# Substitutions in a nanobody against an ankyrin repeat domain-containing protein

Target, an ankyrin repeat domain-containing protein from Thiolapillus sp.: MNDLKKLFEQAVEGNLPPDFDQWGLKDDWGSSVAHVAAKHGHLPPEFDQWGIMNDEGWTVAHSAAFHGHLPPDFDRWDLKDIAEWSVRDIYDLWKKNADKMKGE

Starting nanobody (VHH), numbered sequentially: QVQLVESGGGLVQVGGSLRLSCVVSGSIFSSYDAGWYRQAPGKRREMVADITDQGVELYAGSVKGRFTISRDNAKKTSYLQMNNVKPEDTGVYYCRLYDFAIYWGQGTQVTVSS

Structure prediction before any mutation:
């Protein structure tokens, strides 16, 4: 039985159980369920555990920002990663790329 | 079965340039983040550069302005262009793919000589 793999697959697909609460659960590479869900835009609207760190030193908010999935009411802009990048710094990288893609 | 094969490593003089390639076998690539990490002797593996499936690029501060990451989804290949190399860039360079699983290459040695 590979329950951890199933949870990560559900995080990718947006199919985690409605009462799921183990957002900090990590695979062998130090990626958490929350980081994967943030990458794919599948965090629930009430999610508030933005500060969970993966083993690479990123918060969940950094993962969401890097992939363009921060919610409209996000307010944790000054969270820092291990390299001192803020969530706003990462969002600005995403925004610059998104603006470039519109010019295509 | 997914395999990542790095190439392009070797000896390069200080101030010189080198291009690393990572070719991915299998059906996955375009939905994954692609990255390059390095490990010098006696140090921990560190991120060098990362690029999302949408082309958002992130660089370690120590390489910003000198290195460029890129990807070619049709060729299932990521690239690291290393310019103006320094002795501290010496190490084993690993390519990485990340989505819900992480895949690593075997590594390619880069040695910067004075």
């Amino acid at each position: 039985m590979n329950d951890l793999k199933k949870l990560f697959e559900q995080a990718v697909e947006g199919n985690l159980p409605p009462d799921f609460d183990q957002w900090g659960l990590k695979d062998d590479w130090g990626s958490s369920v929350a980081h994967v869900a943030a990458k794919h835009g599948h965090l629930p609207p009430e999610f508030d555990q933005w500060g969970i760190m993966n083993d690479e030193g990123w918060t969940v908010a950094h993962s969401a920002a890097f992939h363009g999935h921060l919610p409209p009411d996000f307010d944790r802009w000054d969270l820092k990663d291990i390299a001192e990048w803020s969530v706003r710094d990462i969002y600005d990288l995403w925004k610059k790329n998104a603006d470039k893609m519109k010019g295509e | 079965q997914v395999q990542l094969v790095e190439s392009g490593g070797g000896l390069v003089q200080v101030g010189g340039s080198l291009r690393l390639s990572c070719v991915v076998s299998g059906s996955i690539f375009s939905s994954y983040d692609a990255g390059w990490y390095r490990q010098a002797p006696g140090k921990r593996r560190e991120m060098v550069a990362d690029i999302t499936d949408q082309g958002v690029e992130l660089y370690a501060g120590s390489v910003k302005g000198r290195f460029t990451i890129s990807r070619d989804n049709a060729k299932k290949t990521s690239y690291l262009q290393m310019n103006n190399v320094k002795p501290e860039d010496t190490g084993v360079y690993y390519c990485r793919l990340y989505d819900f699983a992480i895949y690593w290459g075997q590594g390619t040695q880069v040695t910067v000589s004075s």

Every structure described here, and every gain, loss or lack of change in binding, was computed rather than measured.

1. Asp33Ser, in the binder's CDR1, was predicted to bind far more weakly than the starting sequence. Asp33 had formed a salt bridge with target Lys39 and had both hydrogen-bonded to and rested against target His67. Serine is shorter and uncharged, so it probably could not replace these interactions, although the variant gave no reliable structure of the complex.

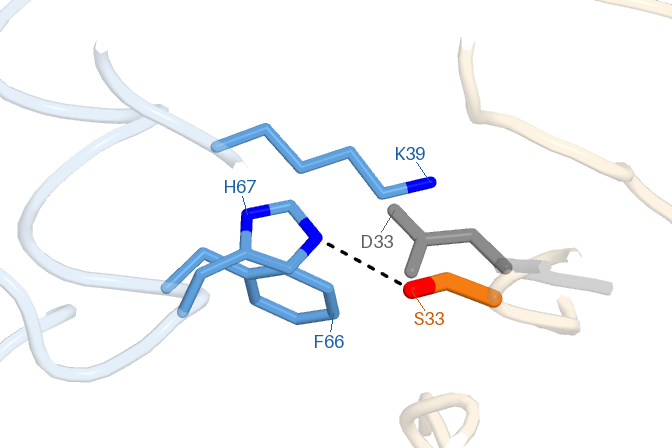
Asp33Ser beside target Lys39, Phe66 and His67, with the old side chain in gray, the new one in orange and target residues in blue. Each close-up shows one of several predicted models, with close polar atoms joined by dashes; only those that persist from model to model count as bonds in the text.

2. Asp50Trp, in CDR2, left predicted binding about the same and was not kept. Aspartate had only grazed target Phe66, whereas tryptophan lay against it. The site evidently had room for a large ring, but the added contact brought no net benefit.

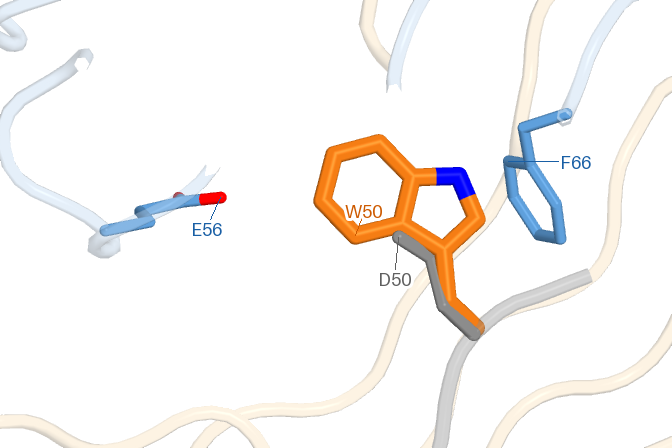
Asp50Trp with target Glu56 and Phe66.

3. Ile102Thr, in CDR3, was predicted to bind more tightly, and this variant became the parent sequence. Threonine kept isoleucine's contact with target Trp29 and added a backbone hydrogen bond to it. Nearby, binder Tyr98 traded its backbone hydrogen bond to target Lys39 for packing, while binder Asp99 lost its salt bridge to Lys39 and its hydrogen bond to target His40. The smaller, more polar residue may have suited Trp29 well enough to outweigh these losses.

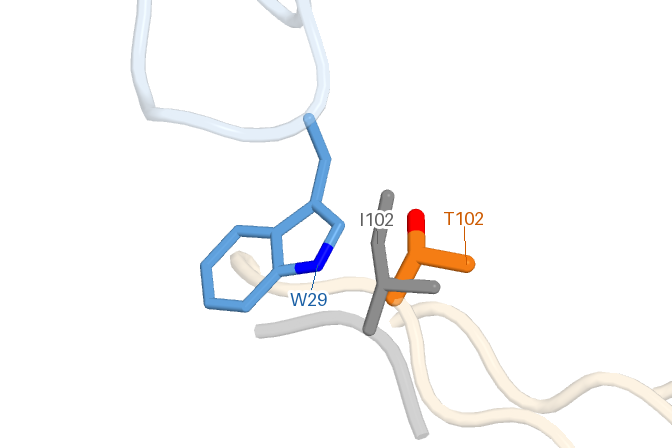
Ile102Thr with target Trp29.

4. With Asp33Asn in CDR1, the nanobody was predicted to bind much more weakly than the parent sequence and could not be placed on the target with confidence. Asparagine is close to aspartate in size and could in principle still hydrogen-bond to target His67, but it cannot form the salt bridge with target Lys39. This pointed to the negative charge as the important feature.

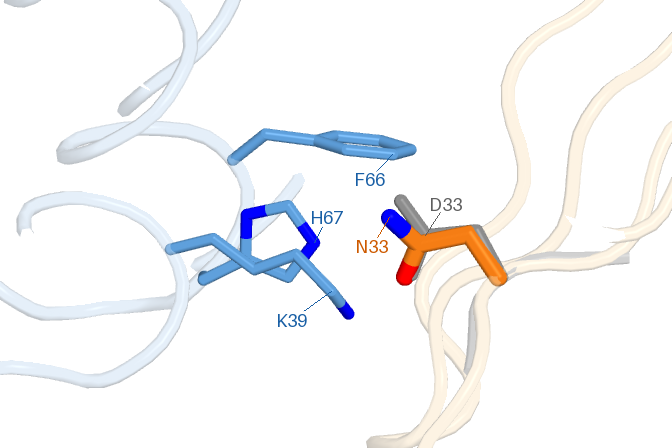
Asp33Asn, laid onto the earlier design's pose, with target Lys39, Phe66 and His67.

5. Arg96Ser, in CDR3, gave a variant predicted to bind far more weakly. Arginine had formed a salt bridge with Glu56 in a target loop, and serine made no lasting contact. Binder Tyr98 and Asp99 recovered their original bonds to target Lys39 and His40, but this apparently fell well short of replacing the lost charge pair.

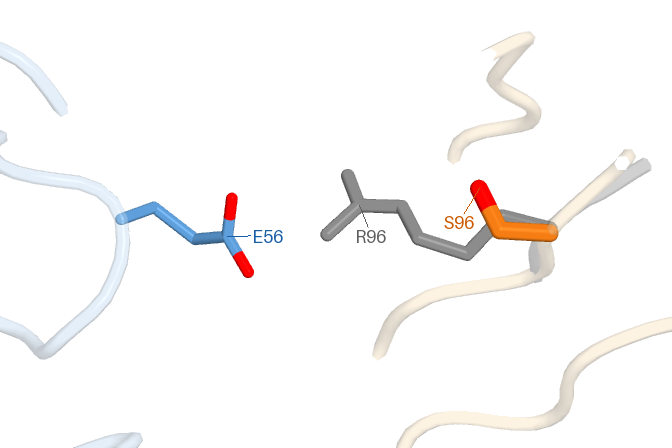
Arg96Ser with target Glu56.

6. The CDR2 variant Val56Trp was predicted to bind much more weakly. Valine had nestled among Phe66, Leu93, Trp94 and Asn97, all on target helices. No dependable bound arrangement emerged for tryptophan, whose double ring was probably too large for this mostly hydrophobic site.

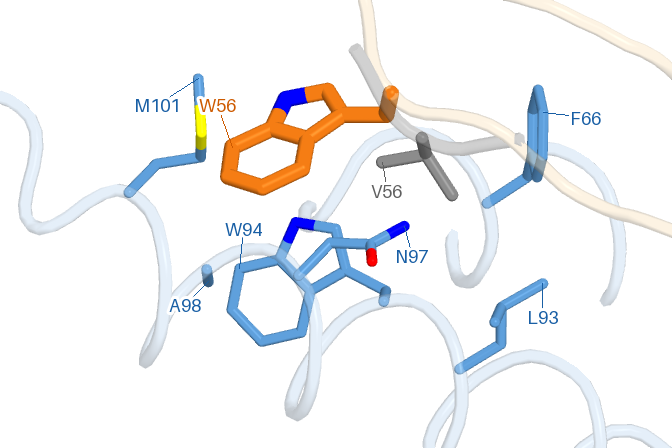
Val56Trp with target Phe66, Leu93, Trp94, Asn97, Ala98 and Met101.

7. Ala101Val, in CDR3, made no appreciable difference to predicted binding, so alanine stayed. Both side chains leaned on target Trp29. Binder Tyr98 and Asp99 again regained their original bonds to target Lys39 and His40, which suggested that restoring those bonds was not enough to improve the design.

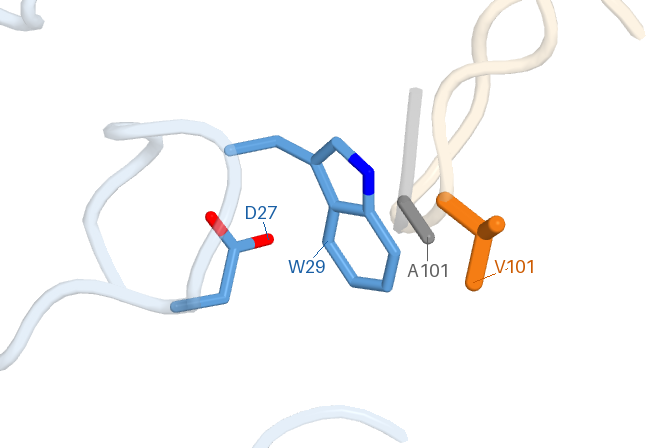
Ala101Val with target Asp27 and Trp29.

8. Val56Asn, in CDR2, was predicted to bind far more weakly, and its position on the target was uncertain. Asparagine is much nearer to valine in size than tryptophan is, so polarity was the likelier problem here. Burying an amide against target Phe66, Leu93 and Trp94 would strip it of water while offering few hydrogen bonds in return.

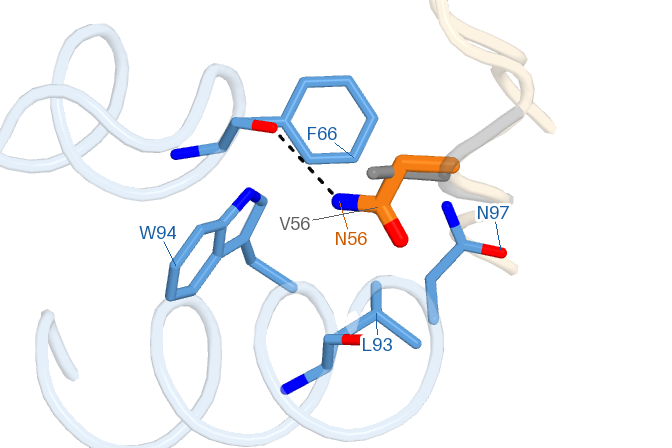
Val56Asn with target Phe66, Leu93, Trp94 and Asn97.

9. With Thr52Ile in CDR2, the nanobody was predicted to bind much more weakly. Threonine had sat against target Phe66 and His67. Isoleucine keeps the branched shape but replaces the hydroxyl with a larger, nonpolar group. Either crowding or lost polarity could have been responsible, and there was no trustworthy model of the complex to distinguish them.

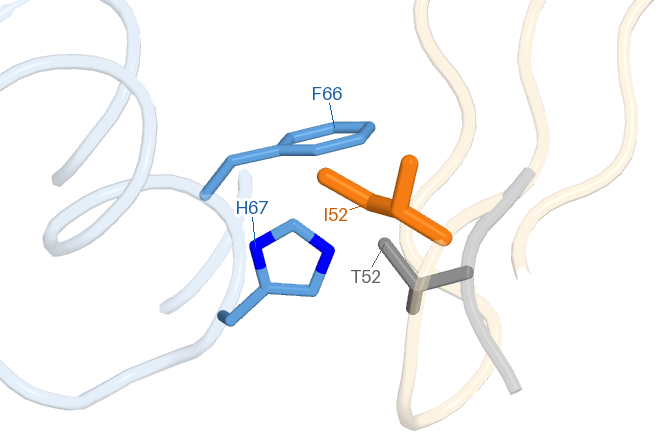
Thr52Ile, laid onto the earlier design's pose, with target Phe66 and His67.

10. Leu58Gly, also in CDR2, was predicted to bind far more weakly and yielded no well-defined complex. Leucine had packed against the aromatic rings of target Trp58 and Phe66. Glycine removes that hydrophobic surface and makes the backbone more flexible, and both effects may have contributed.

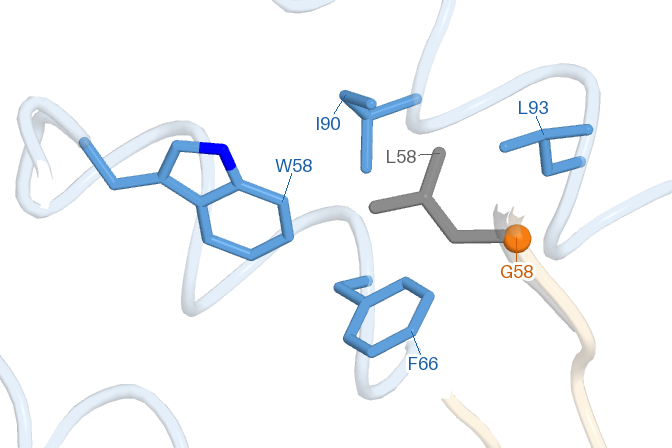
Leu58Gly, laid onto the earlier design's pose, with target Trp58, Phe66, Ile90 and Leu93.

11. Leu58Val, at the same position, was predicted to bind much more weakly too, again without a reliable placement. Hydrophobic character alone was therefore insufficient. Valine is one carbon shorter and branches closer to the backbone, so it may not have reached target Trp58 and Phe66 as leucine did.

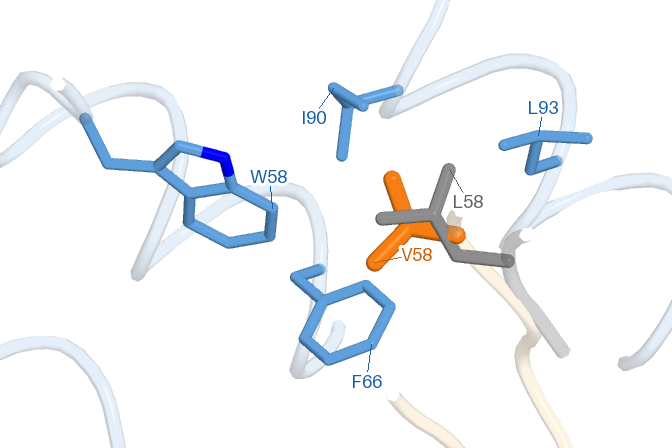
Leu58Val with target Trp58, Phe66, Ile90 and Leu93.

12. Val56Leu, in CDR2, produced a variant predicted to bind far more weakly, with no convincing bound structure. Leucine preserves valine's nonpolar chemistry but is longer and differently branched. Together with the tryptophan and asparagine results, this suggested that the site formed by target Phe66, Leu93, Trp94 and Asn97 selected for both compact shape and hydrophobicity.

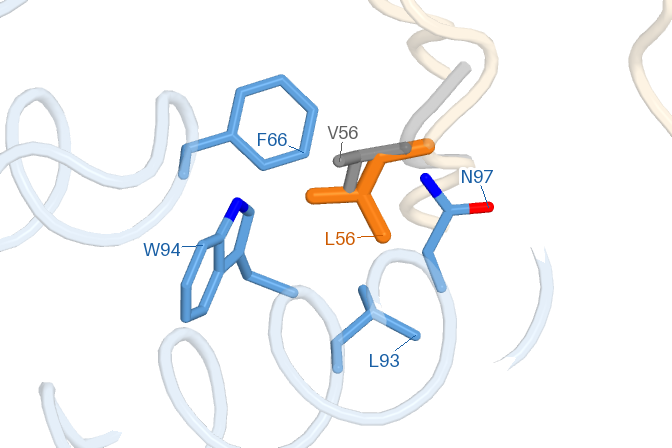
Val56Leu with target Phe66, Leu93, Trp94 and Asn97.

13. The CDR2 variant Gln54Leu was predicted to bind much more weakly, and its binding geometry remained unresolved. Gln54 had been linked to target Asn97 by a backbone hydrogen bond. That contact alone did not clearly explain so large an effect from changing the side chain.

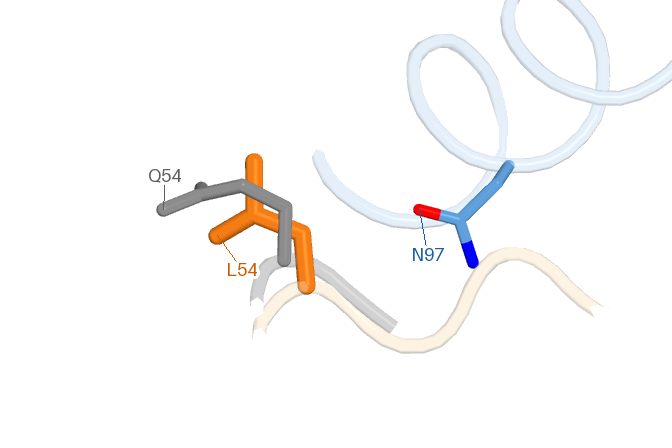
Gln54Leu with target Asn97.

14. Asp50Gly, in CDR2, was predicted to bind more weakly. The glancing contact with target Phe66 disappeared, although binder Tyr98 regained its backbone hydrogen bond to target Lys39. Since tryptophan had been tolerated here, loss of charge was an unlikely cause. Having a side chain may instead have helped to fill space or steady the local backbone.

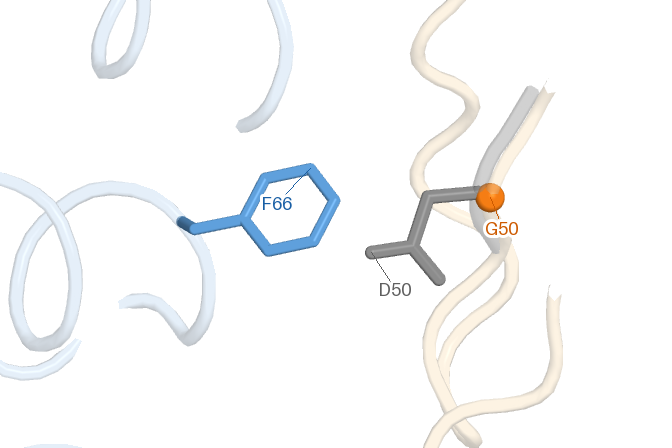
Asp50Gly with target Phe66.

15. With Tyr98Lys in CDR3, the nanobody was predicted to bind more tightly, and the substitution joined Ile102Thr in the parent sequence. Tyrosine had hydrogen-bonded to target Ser31 and packed against it and Lys39. Lysine kept the hydrogen bond, made a backbone hydrogen bond to Lys39 and lay against target Glu56. Binder Asp99 also recovered its bonds to target Lys39 and His40, and binder Phe100 gained contact with target Trp29. A positive charge near Glu56 may have helped, as may a better-seated loop.

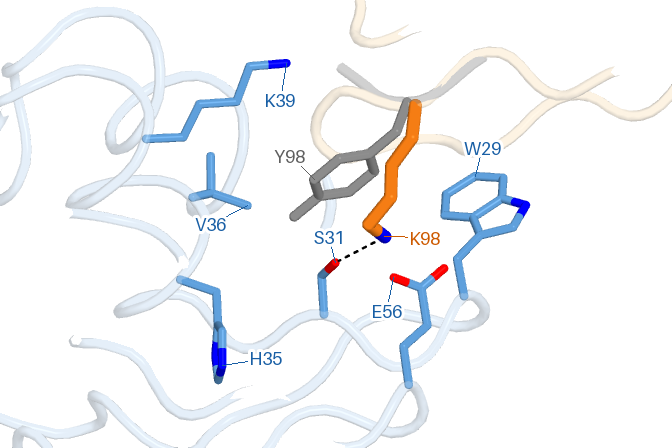
Tyr98Lys with target Trp29, Ser31, His35, Val36, Lys39 and Glu56.

16. Asp33Val, in CDR1, was predicted to bind far more weakly than the new parent sequence and could not be positioned reliably. Valine's side chain can supply neither the salt bridge to target Lys39 nor the hydrogen bond to target His67. Like serine and asparagine, it supported the inference that this position needed its carboxylate.

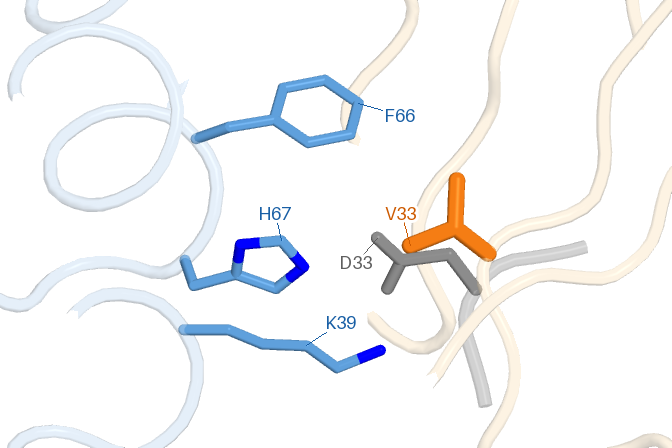
Asp33Val with target Lys39, Phe66 and His67.

17. Phe100Arg, in CDR3, was predicted to bind far more tightly and was carried into the parent sequence. Phenylalanine had touched a hydrophobic patch of target Phe8, Val12, Trp29 and Val36. Arginine kept the Val12 contact and reached target Glu9, packing against it and forming a salt bridge. Binder Lys98 gained a salt bridge with target Glu56 while losing its hydrogen bond to target Ser31, and binder Thr102 lost its backbone hydrogen bond to Trp29. The new charge pairs probably outweighed what was given up.

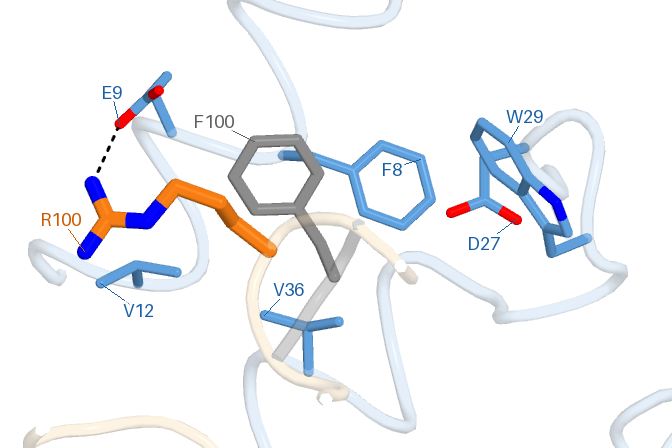
Phe100Arg with target Phe8, Glu9, Val12, Asp27, Trp29 and Val36.

18. Arg100His, at the same position, was predicted to bind much more weakly, so arginine stayed. Histidine settled against target Phe8 and Val36, and the salt bridges from binder positions 100 and 98 to target Glu9 and Glu56 were lost. The hydrogen bonds to target Ser31 and Trp29 returned without making up the difference. Because histidine is shorter and mostly neutral, the result was consistent with a need for reach and positive charge.

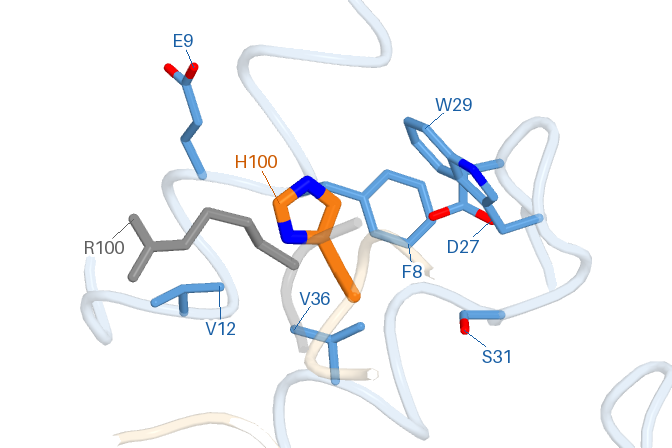
Arg100His with target Phe8, Glu9, Val12, Asp27, Trp29, Ser31 and Val36.

The best design combined Ile102Thr, Tyr98Lys and Phe100Arg, all in CDR3. It was predicted to bind far more tightly than the starting nanobody, and its interface was modelled with confidence.

Final sequence: QVQLVESGGGLVQVGGSLRLSCVVSGSIFSSYDAGWYRQAPGKRREMVADITDQGVELYAGSVKGRFTISRDNAKKTSYLQMNNVKPEDTGVYYCRLKDRATYWGQGTQVTVSS

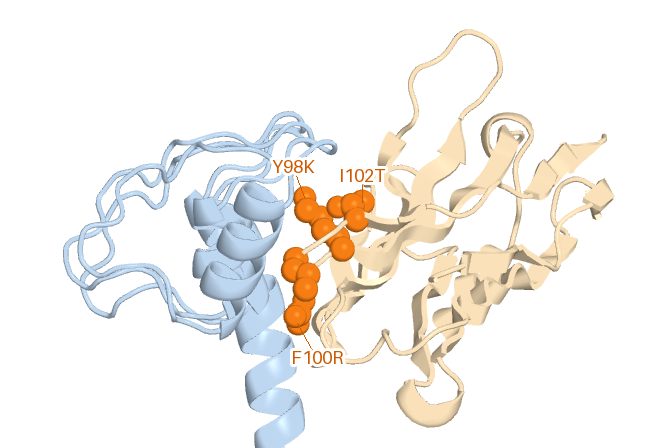
The whole final complex, with the target in pale blue, the binder in pale orange and the side chains that differ from the start as orange spheres.

In CDR3, the predictions favored long, positively charged side chains facing the target's glutamates: Arg96 and Lys98 at Glu56, and Arg100 at Glu9. They also favored threonine over isoleucine at binder position 102, beside target Trp29. Target Lys39 was paired with binder Asp33 and Asp99. Asp33 tolerated none of its neutral replacements, whereas the bonds of Asp99 came and went without tracking the outcome.

In CDR2, the predictions favored preserving the close fit around target Phe66, with a small polar threonine at binder position 52, a compact hydrophobic valine at 56 and the longer leucine at 58, along with glutamine at 54. Extra bulk at binder positions 50 and 101 was tolerated but gained nothing. The changes to avoid, on these predictions, were removing the charge at 33, 96 or 100, placing glycine at 50 or 58, and reshaping the side chains at 52, 56 or 58, even by substitutions that look conservative.